# Editing a nanobody against an EthD domain-containing protein

The target is a bacterial EthD domain-containing protein.

Target sequence: MTDHQGLLLFMADIDAKREDEFNRWYEEEHVPERLAIPGFLRACRYKAVVGAPRYLALYEVVSPDVFSSAEYLRYLKGPGETAGTKSILTSTTNVTRNIYMKISERRA

Starting nanobody, numbered sequentially along the chain: DVQLQASGGGSVQAGGSLRLSCVASQNIGSNFILGWYRQVPGSQRERVALIVLGATDYAGSVEGRFTISRDNAKNSIYLQMNNLKPEDSAVYYCRADNGRYYWGQGTQVTVSS

Folding the sequences together gives this model.
């Protein structure tokens, strides 16, 4: 049932000299990989206008249980994490990664 | 930053067991993806075992023989390795991942036939 949707929040900073590489990797590799995982519904990325860290990614999923599913774990194992993923994820700073359950939703 | 310290490697004859430990310098909460990887010279580091929110996954070559676990009170991750084979010989690395990868120093496992 959709009233138990989940959200993965990821926030991070990246060195300015790697920012273009980070954004390309995110758009071309990381987001598509995540959206291919069963139960991932939507991904949105944001760049801070005010505040820190500079980048925010939100992944909407059918349920928080997606993040402990065999399918998700298999994709984390993925056919060889690329050198790009390994390089990027060792250079992020001020990282926050949280998993939430949707507890309400309202529309204007 | 999280610092990881791996230990428990050593030499053992085929069929033997070893238990690897990895201690984190800070709390490694449930928001971390935790794993063990191994590497032989000349090859890429390969994933051996992963634990996320209590769910586990193993490489096919070690399934049924290796068990990953965590002890939140001790900020520790373990790999119990049973029925070891010579092909399990490698440097083993623990990793913690909360959107940034933190690697432990390797611990050598050598299995002689």
């Amino acid at each position: 049932m959709t009233d138990h949707q989940g959200l993965l929040l990821f926030m991070a900073d990246i060195d300015a000299k790697r920012e273009d590489e980070f954004n390309r990797w995110y758009e071309e590799e990381h987001v598509p990989e995540r959206l291919a995982i069963p139960g991932f519904l939507r991904a949105c990325r944001y760049k801070a206008v005010v505040g820190a860290p500079r980048y925010l990614a939100l992944y909407e999923v059918v349920s928080p249980d997606v993040f402990s599913s065999a399918e998700y774990l298999r994709y984390l194992k993925g056919p060889g994490e690329t050198a790009g993923t390994k390089s990027i994820l060792t250079s992020t700073t001020n990282v926050t990664r949280n998993i939430y359950m949707k507890i309400s939703e309202r529309r204007a | 930053d999280v610092q990881l310290q791996a230990s428990g490697g050593g030499s053992v004859q085929a069929g033997g067991s070893l238990r690897l430990s990895c201690v984190a310098s800070q709390n490694i909460g449930s928001n971390f993806i935790l794993g063990w990887y191994r590497q032989v010279p000349g090859s890429q580091r390969e994933r051996v075992a992963l634990i996320v929110l209590g769910a586990t996954d193993y490489a096919g070559s070690v399934e049924g023989r290796f068990t990953i676990s965590r002890d939140n009170a001790k900020n520790s991750i373990y790999l119990q390795m049973n029925n070891l084979k010579p092909e399990d010989s490698a440097v083993y690395y623990c990793r913690a991942d909360n959107g940034r990868y933190y690697w432990g120093q390797g611990t050598q496992v050598t299995v002689s036939s």

All structures and effects on binding described here come from computational prediction, not laboratory measurement.

## Gly99Val and Tyr101Phe

Predicted binding after Gly99Val and Tyr101Phe, both in CDR3, is far weaker. In the starting design, which remains the incumbent, Gly99 hydrogen-bonds through its backbone to target Thr92. Tyr101 hydrogen-bonds to target Glu81 and lies against Lys86, Leu89 and Thr90. Phenylalanine lacks the hydroxyl and valine restricts the backbone, so either could be responsible, but the candidate has no reliable pose to inspect.

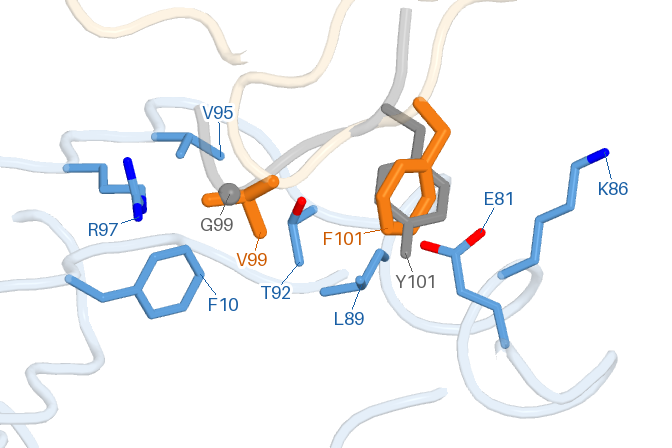
Gly99Val and Tyr101Phe near target Glu81, Leu89 and Thr92, with old side chains gray, new ones orange and target residues blue. Only one of the repeated predictions is pictured each time, with dashes for its possible hydrogen bonds; a bond that most other predictions lack is treated as absent in the text.

## Asp57Glu and Gly99Glu

With Asp57Glu and Gly99Glu, the modelled complex seems far more loosely bound. In the incumbent's CDR2, Asp57 touches target Leu73 and forms a salt bridge with Lys77. Glutamate keeps that charge at a longer reach, while at position 99 it adds a charge where there was no side chain. Either might disturb the fit, and the binder's placement becomes uncertain.

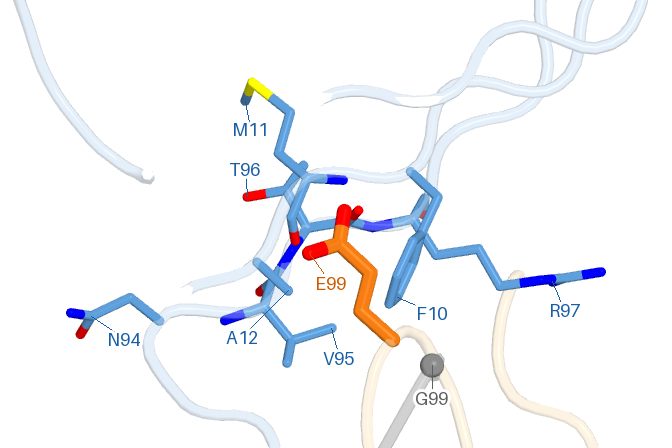
Gly99Glu, overlaid on the earlier pose, near target Phe10, Val95 and Arg97.

## Asn98Leu and Gly99Gln

When Asn98Leu and Gly99Gln are applied, contact with the target is predicted to weaken sharply. The binder's Asn98 only grazes target Phe10 and the stretch from Val95 to Arg97, so it has little direct contact to lose. The pair may instead reshape CDR3, although no dependable pose emerges to confirm this.

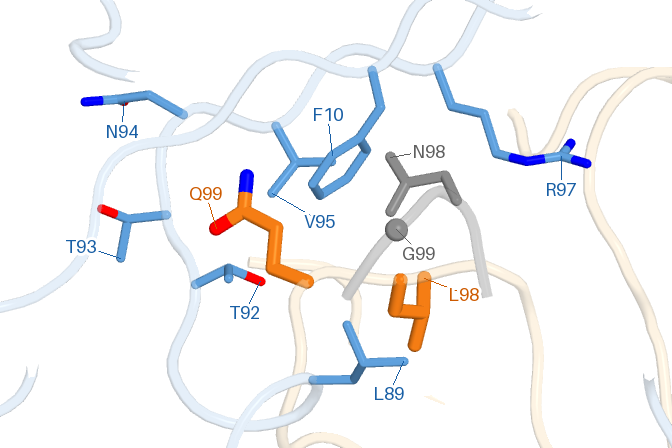
Asn98Leu and Gly99Gln, overlaid on the earlier pose, near target Phe10, Thr92 and Val95.

## Leu50Val

Introduced into CDR2, Leu50Val improves predicted binding, and this candidate becomes the incumbent. Leu50 rests against Leu76 in a target helix, whereas the shorter valine only brushes Leu73. Elsewhere, binder Arg100 gains packing against target Thr92. The local contacts do not explain the improvement, but a smaller side chain may let the whole binder settle more comfortably.

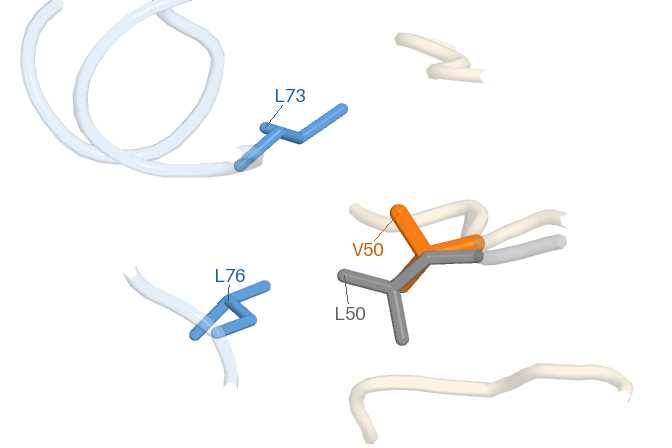
Leu50Val beside target Leu73 and Leu76.

## Val52Asn and Asn98Asp

After Val52Asn and Asn98Asp, predicted binding is reduced. Asn52 in CDR2 keeps valine's contact with target Leu73 and adds a hydrogen bond to the backbone of Phe67, while Asp98 stays marginal. Binder Asp57 also gains contact with target Arg74.

The losses lie elsewhere. Binder Asn31 gives up a hydrogen bond to the target's Arg97 backbone, Ile33 leaves target Leu76, and Arg100 stops packing against target Thr92. These losses may outweigh the gains, and neither edit is kept.

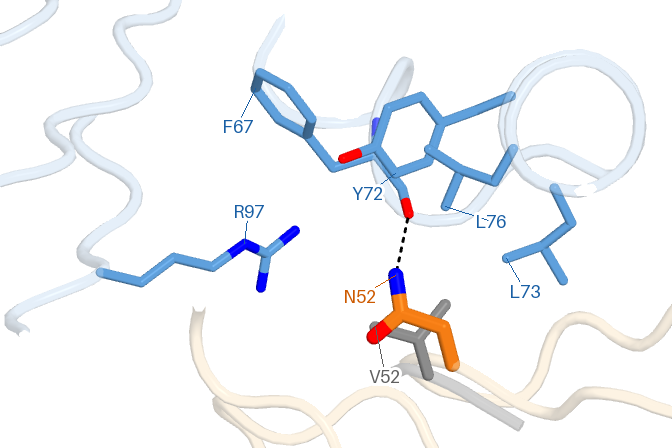
Val52Asn near target Phe67, Tyr72 and Leu73.

## Arg100Lys and Tyr101Ile

Binding after Arg100Lys and Tyr101Ile is predicted to be much weaker, with no settled arrangement of the two proteins. The incumbent's Arg100 hydrogen-bonds to the backbone of target Thr92 and leans on Thr92 and Val95. Lysine retains the charge but not the flat guanidinium group. Isoleucine lacks both the ring and the hydroxyl that Tyr101 presents to the target, so both edits plausibly cost something.

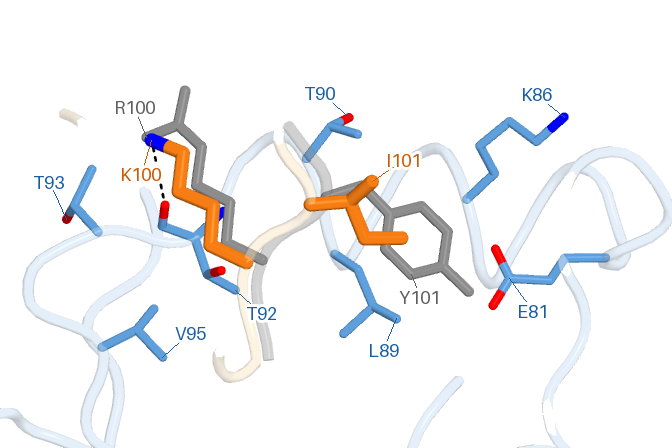
Arg100Lys and Tyr101Ile near target Glu81, Leu89, Thr92 and Val95.

## Arg95Phe and Arg100Leu

With Arg95Phe and Arg100Leu, the predicted complex seems far looser and has no well-defined pose. In the incumbent's CDR3, Arg95 forms a salt bridge with Glu81 in a target loop. Phenylalanine cannot replace that charge pairing, and leucine cannot make Arg100's side-chain hydrogen bond to the target backbone. The loss of these polar partners is a likely cause, though their shares are unknown.

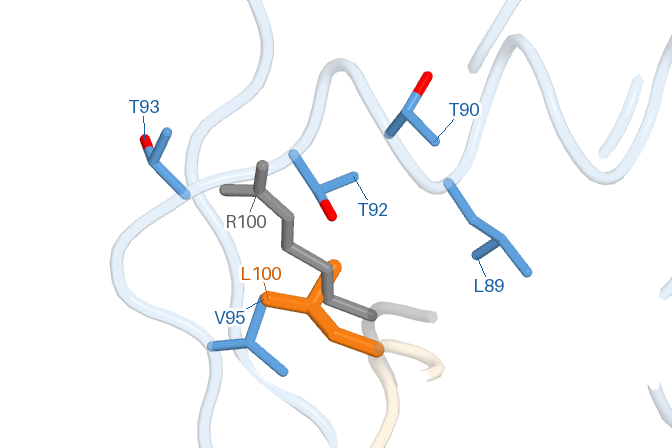
Arg100Leu near target Thr90, Thr92 and Val95.

## Asp57Leu and Tyr101Lys

When Asp57Leu and Tyr101Lys are applied, the model expects contact with the target to weaken greatly. Asp57 now simply lies against target Leu73, which might seem to suit leucine. Lysine at 101, however, replaces a broad ring with a flexible, positive chain near target Lys86. That may be the greater cost, but the binder cannot be placed well enough to tell.

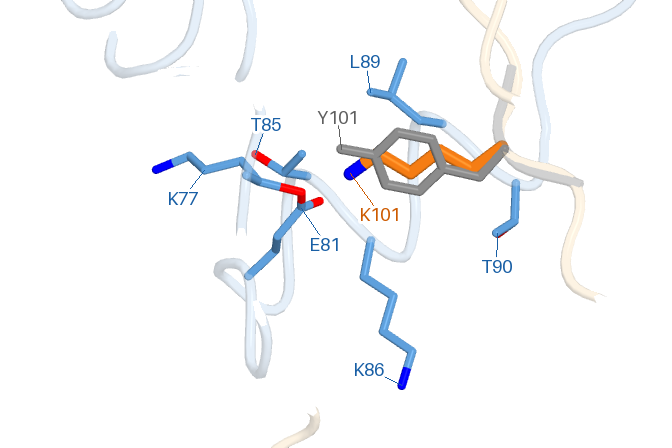
Tyr101Lys, overlaid on the earlier pose, near target Glu81, Lys86 and Leu89.

## Val52Asn and Gly99His

Introduced together, Val52Asn and Gly99His improve predicted binding and give a new incumbent. Asn52 again reaches the backbone of target Phe67 while staying against Leu73. His99 preserves glycine's backbone bond to target Thr92, nestles among Phe10, Tyr26, His30 and Leu89, and hydrogen-bonds to Tyr26.

A flat ring with polar nitrogens appears well suited to this largely aromatic pocket. The earlier setbacks at position 99 therefore need not mean that there is no room for a side chain.

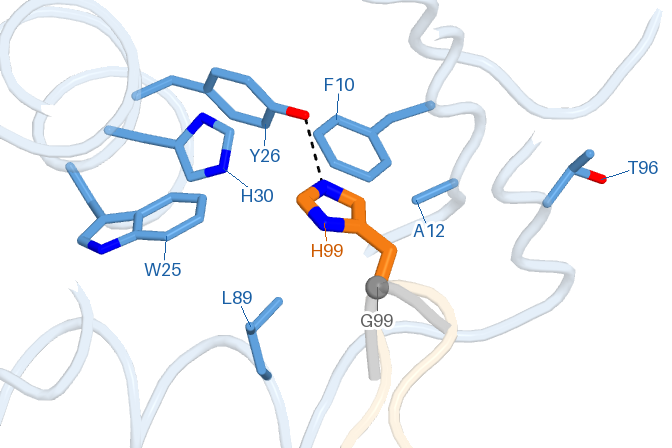
Gly99His among target Phe10, Tyr26, His30 and Leu89.

## Ile33Pro and Asn52Arg

After Ile33Pro and Asn52Arg, predicted binding is greatly reduced, and the docking becomes uncertain. Ile33 in CDR1 bears on target Leu76 and Arg97, and proline would shorten that reach and constrain the backbone. Arginine is much longer than Asn52 and may not fit between target Phe67 and Leu73.

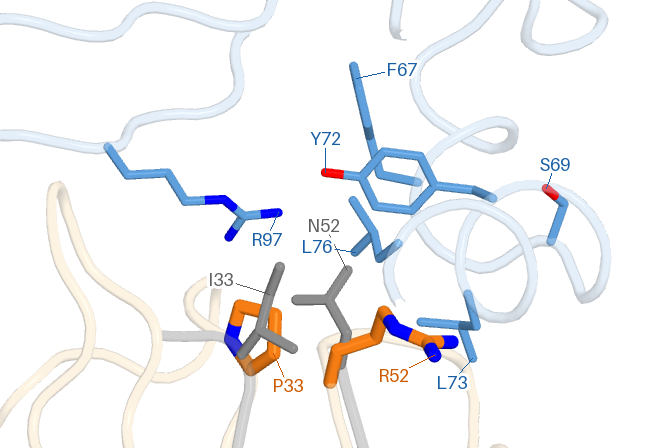
Ile33Pro and Asn52Arg, overlaid on the earlier pose, near target Phe67, Leu73, Leu76 and Arg97.

## Val50Trp and Leu53Met

Computed binding after Val50Trp and Leu53Met is far weaker. In the incumbent's CDR2, Val50 now sits against target Leu73, and Leu53 against Phe67. Methionine is a modest change, but tryptophan adds considerable bulk where trimming leucine was favorable. Crowding against the target helix is a reasonable inference, though there is no trustworthy pose to check it against.

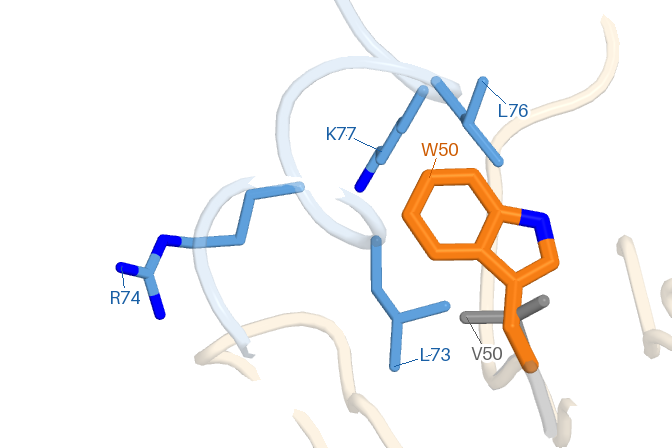
Val50Trp, overlaid on the earlier pose, near target Leu73, Leu76 and Lys77.

## Ser30Arg and Arg100His

With Ser30Arg and Arg100His, the modelled complex seems more tightly bound, and both edits pass into the incumbent. In CDR1, Ser30 only skims target Arg97, and Arg30 makes no lasting contact.

His100 keeps arginine's packing against target Thr90 and Val95 and its hydrogen bond to the Thr92 backbone. It gives up a bond to the Thr90 backbone and packing on Thr92, but gains a hydrogen bond to Thr92's side chain. Binder Ile33 loses touch with target Leu76. The compact ring may suit this threonine-rich edge, although the two edits are not tested apart.

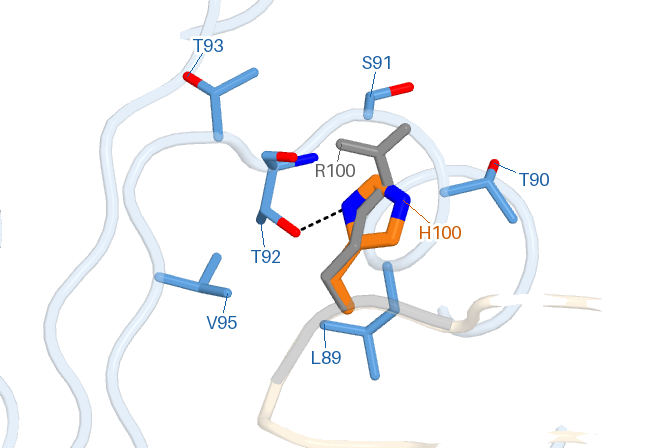
Arg100His beside target Thr90, Thr92 and Val95.

## His99Gly

When His99Gly is applied, contact with the target is predicted to weaken. Glycine vacates the pocket, loses the hydrogen bonds to target Tyr26 and Thr92, and makes only glancing contacts. Binder His100 gains packing against target Ser91 and Thr92, and framework Arg47 gains a bond to the target's Leu76 backbone, but these evidently do not compensate. This single edit isolates the value of His99, which is retained.

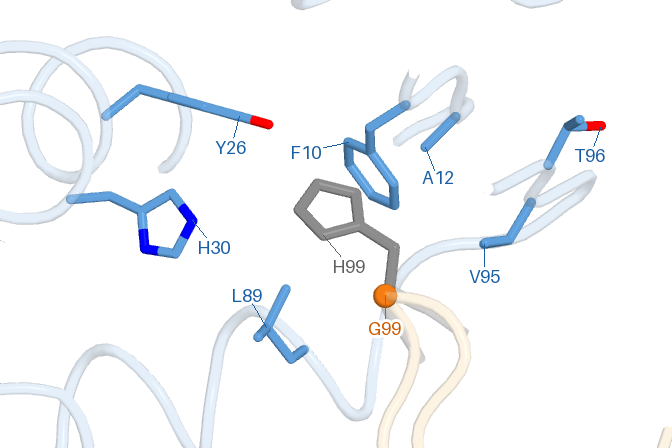
His99Gly near target Phe10, Tyr26, His30 and Leu89.

## Tyr58Phe

Introduced into this binder, Tyr58Phe has essentially no effect on predicted binding. Tyr58 in CDR2 only just reaches target Lys77, and phenylalanine makes no persistent contact. The hydroxyl appears dispensable at this fringe of the interface, and the incumbent stands.

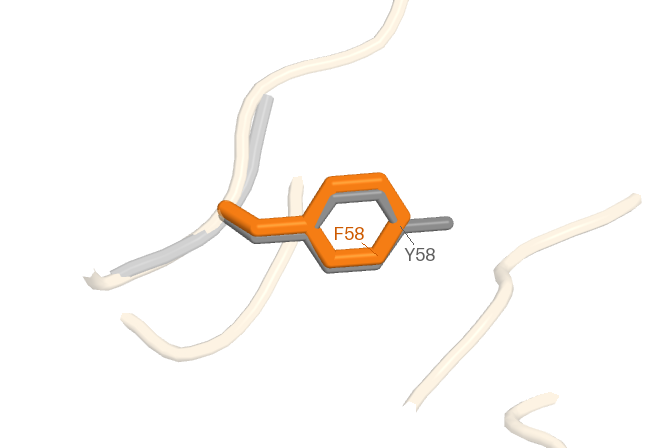
Tyr58Phe, with no target residue close enough to be drawn.

## His99Leu and His100Val

After His99Leu and His100Val, predicted binding is sharply reduced, and no convincing pose remains. Both replacements can offer hydrophobic surface, but neither side chain can reproduce the histidines' hydrogen bonds to target Tyr26 and Thr92. This suggests that these sites need ring shape or polarity as well as bulk.

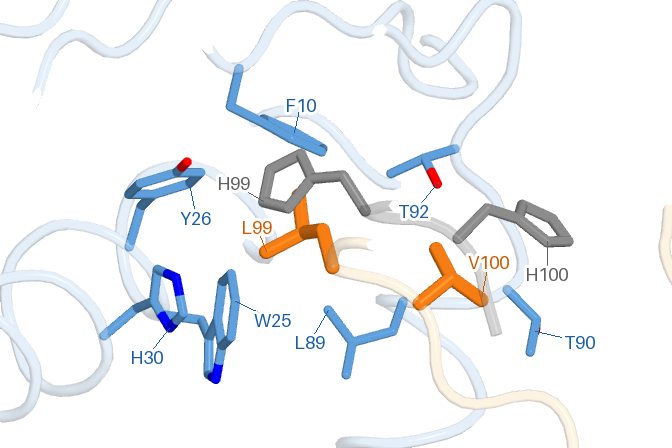
His99Leu and His100Val near target Phe10, Tyr26, Thr90 and Thr92.

## Asp57Gln and Tyr58Ala

Binding after Asp57Gln and Tyr58Ala is expected to be much weaker, with the binder's position unresolved. The incumbent's Asp57 lies against target Leu73 and Arg74, and glutamine removes its negative charge from beside that arginine. Tyr58 hardly meets the target, but its ring may support the nanobody's own structure. The contacts do not distinguish these explanations.

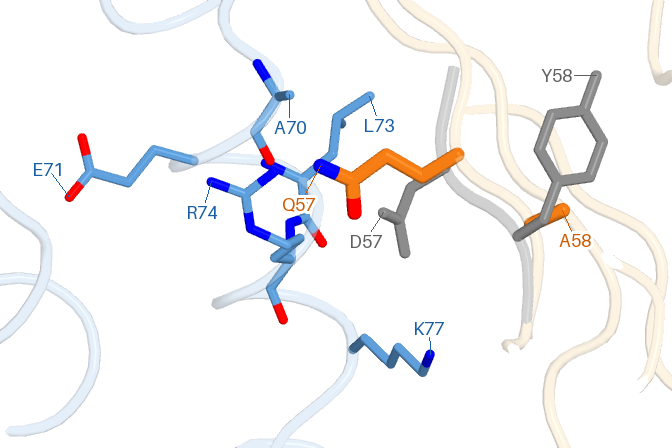
Asp57Gln and Tyr58Ala, overlaid on the earlier pose, near target Leu73, Arg74 and Lys77.

## Asn31Pro and His99Phe

With Asn31Pro and His99Phe, the computed complex seems far more loosely bound and lacks a reliable pose. Asn31 in CDR1 hydrogen-bonds through both backbone and side chain to Arg97 on a target strand, and proline has neither a backbone NH nor a polar side chain. Phenylalanine keeps a ring at 99 but cannot hydrogen-bond to target Tyr26. Either loss could matter.

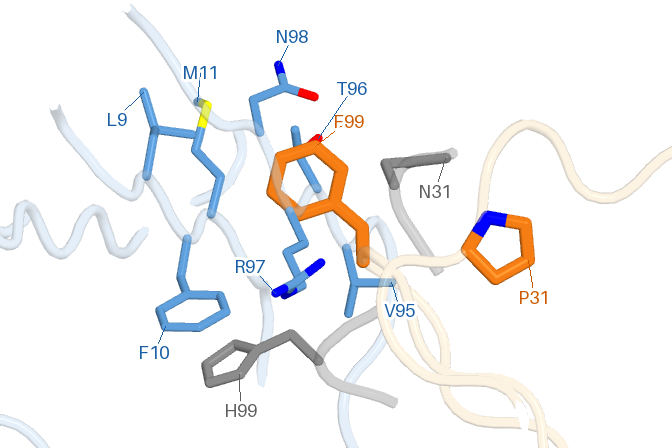
Asn31Pro and His99Phe, overlaid on the earlier pose, near target Phe10, Val95 and Arg97.

## The resulting design

The best design carries Ser30Arg, Leu50Val, Val52Asn, Gly99His and Arg100His. It is predicted to bind far better than the starting nanobody, and its modelled interface is moderately confident.

Final sequence: DVQLQASGGGSVQAGGSLRLSCVASQNIGRNFILGWYRQVPGSQRERVAVINLGATDYAGSVEGRFTISRDNAKNSIYLQMNNLKPEDSAVYYCRADNHHYYWGQGTQVTVSS

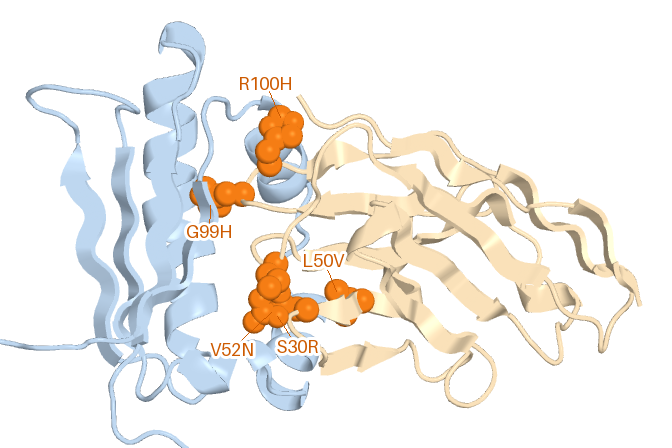
The final complex, with the target pale blue, the binder pale orange and side chains that differ from the start as orange spheres.

## What this target wants

In CDR3, the predictions favor polar rings. Histidine at 99 fills the pocket of target Phe10, Tyr26, His30 and Leu89 and hydrogen-bonds to Tyr26. Histidine at 100 engages target Thr92, while Tyr101 covers target Lys86 and Leu89 and joins Arg95 in holding target Glu81.

Along the target surface from Phe67 to Lys77, the predictions favor modest side chains in CDR2: valine at 50, asparagine at 52, leucine at 53 and aspartate at 57. Framework Arg47 adds a hydrogen bond to the target's Leu73 backbone, and in CDR1, Asn31 and Ile33 hold target Arg97.

The predictions discourage bulk at binder positions 50 and 52, proline at 31 or 33, replacing Asp57 or Tyr101, and nonpolar substitutes at 95, 99 and 100. These warnings come from paired edits and are provisional for any one position. The clearest single-edit evidence supports valine over leucine at 50 and histidine over glycine at 99.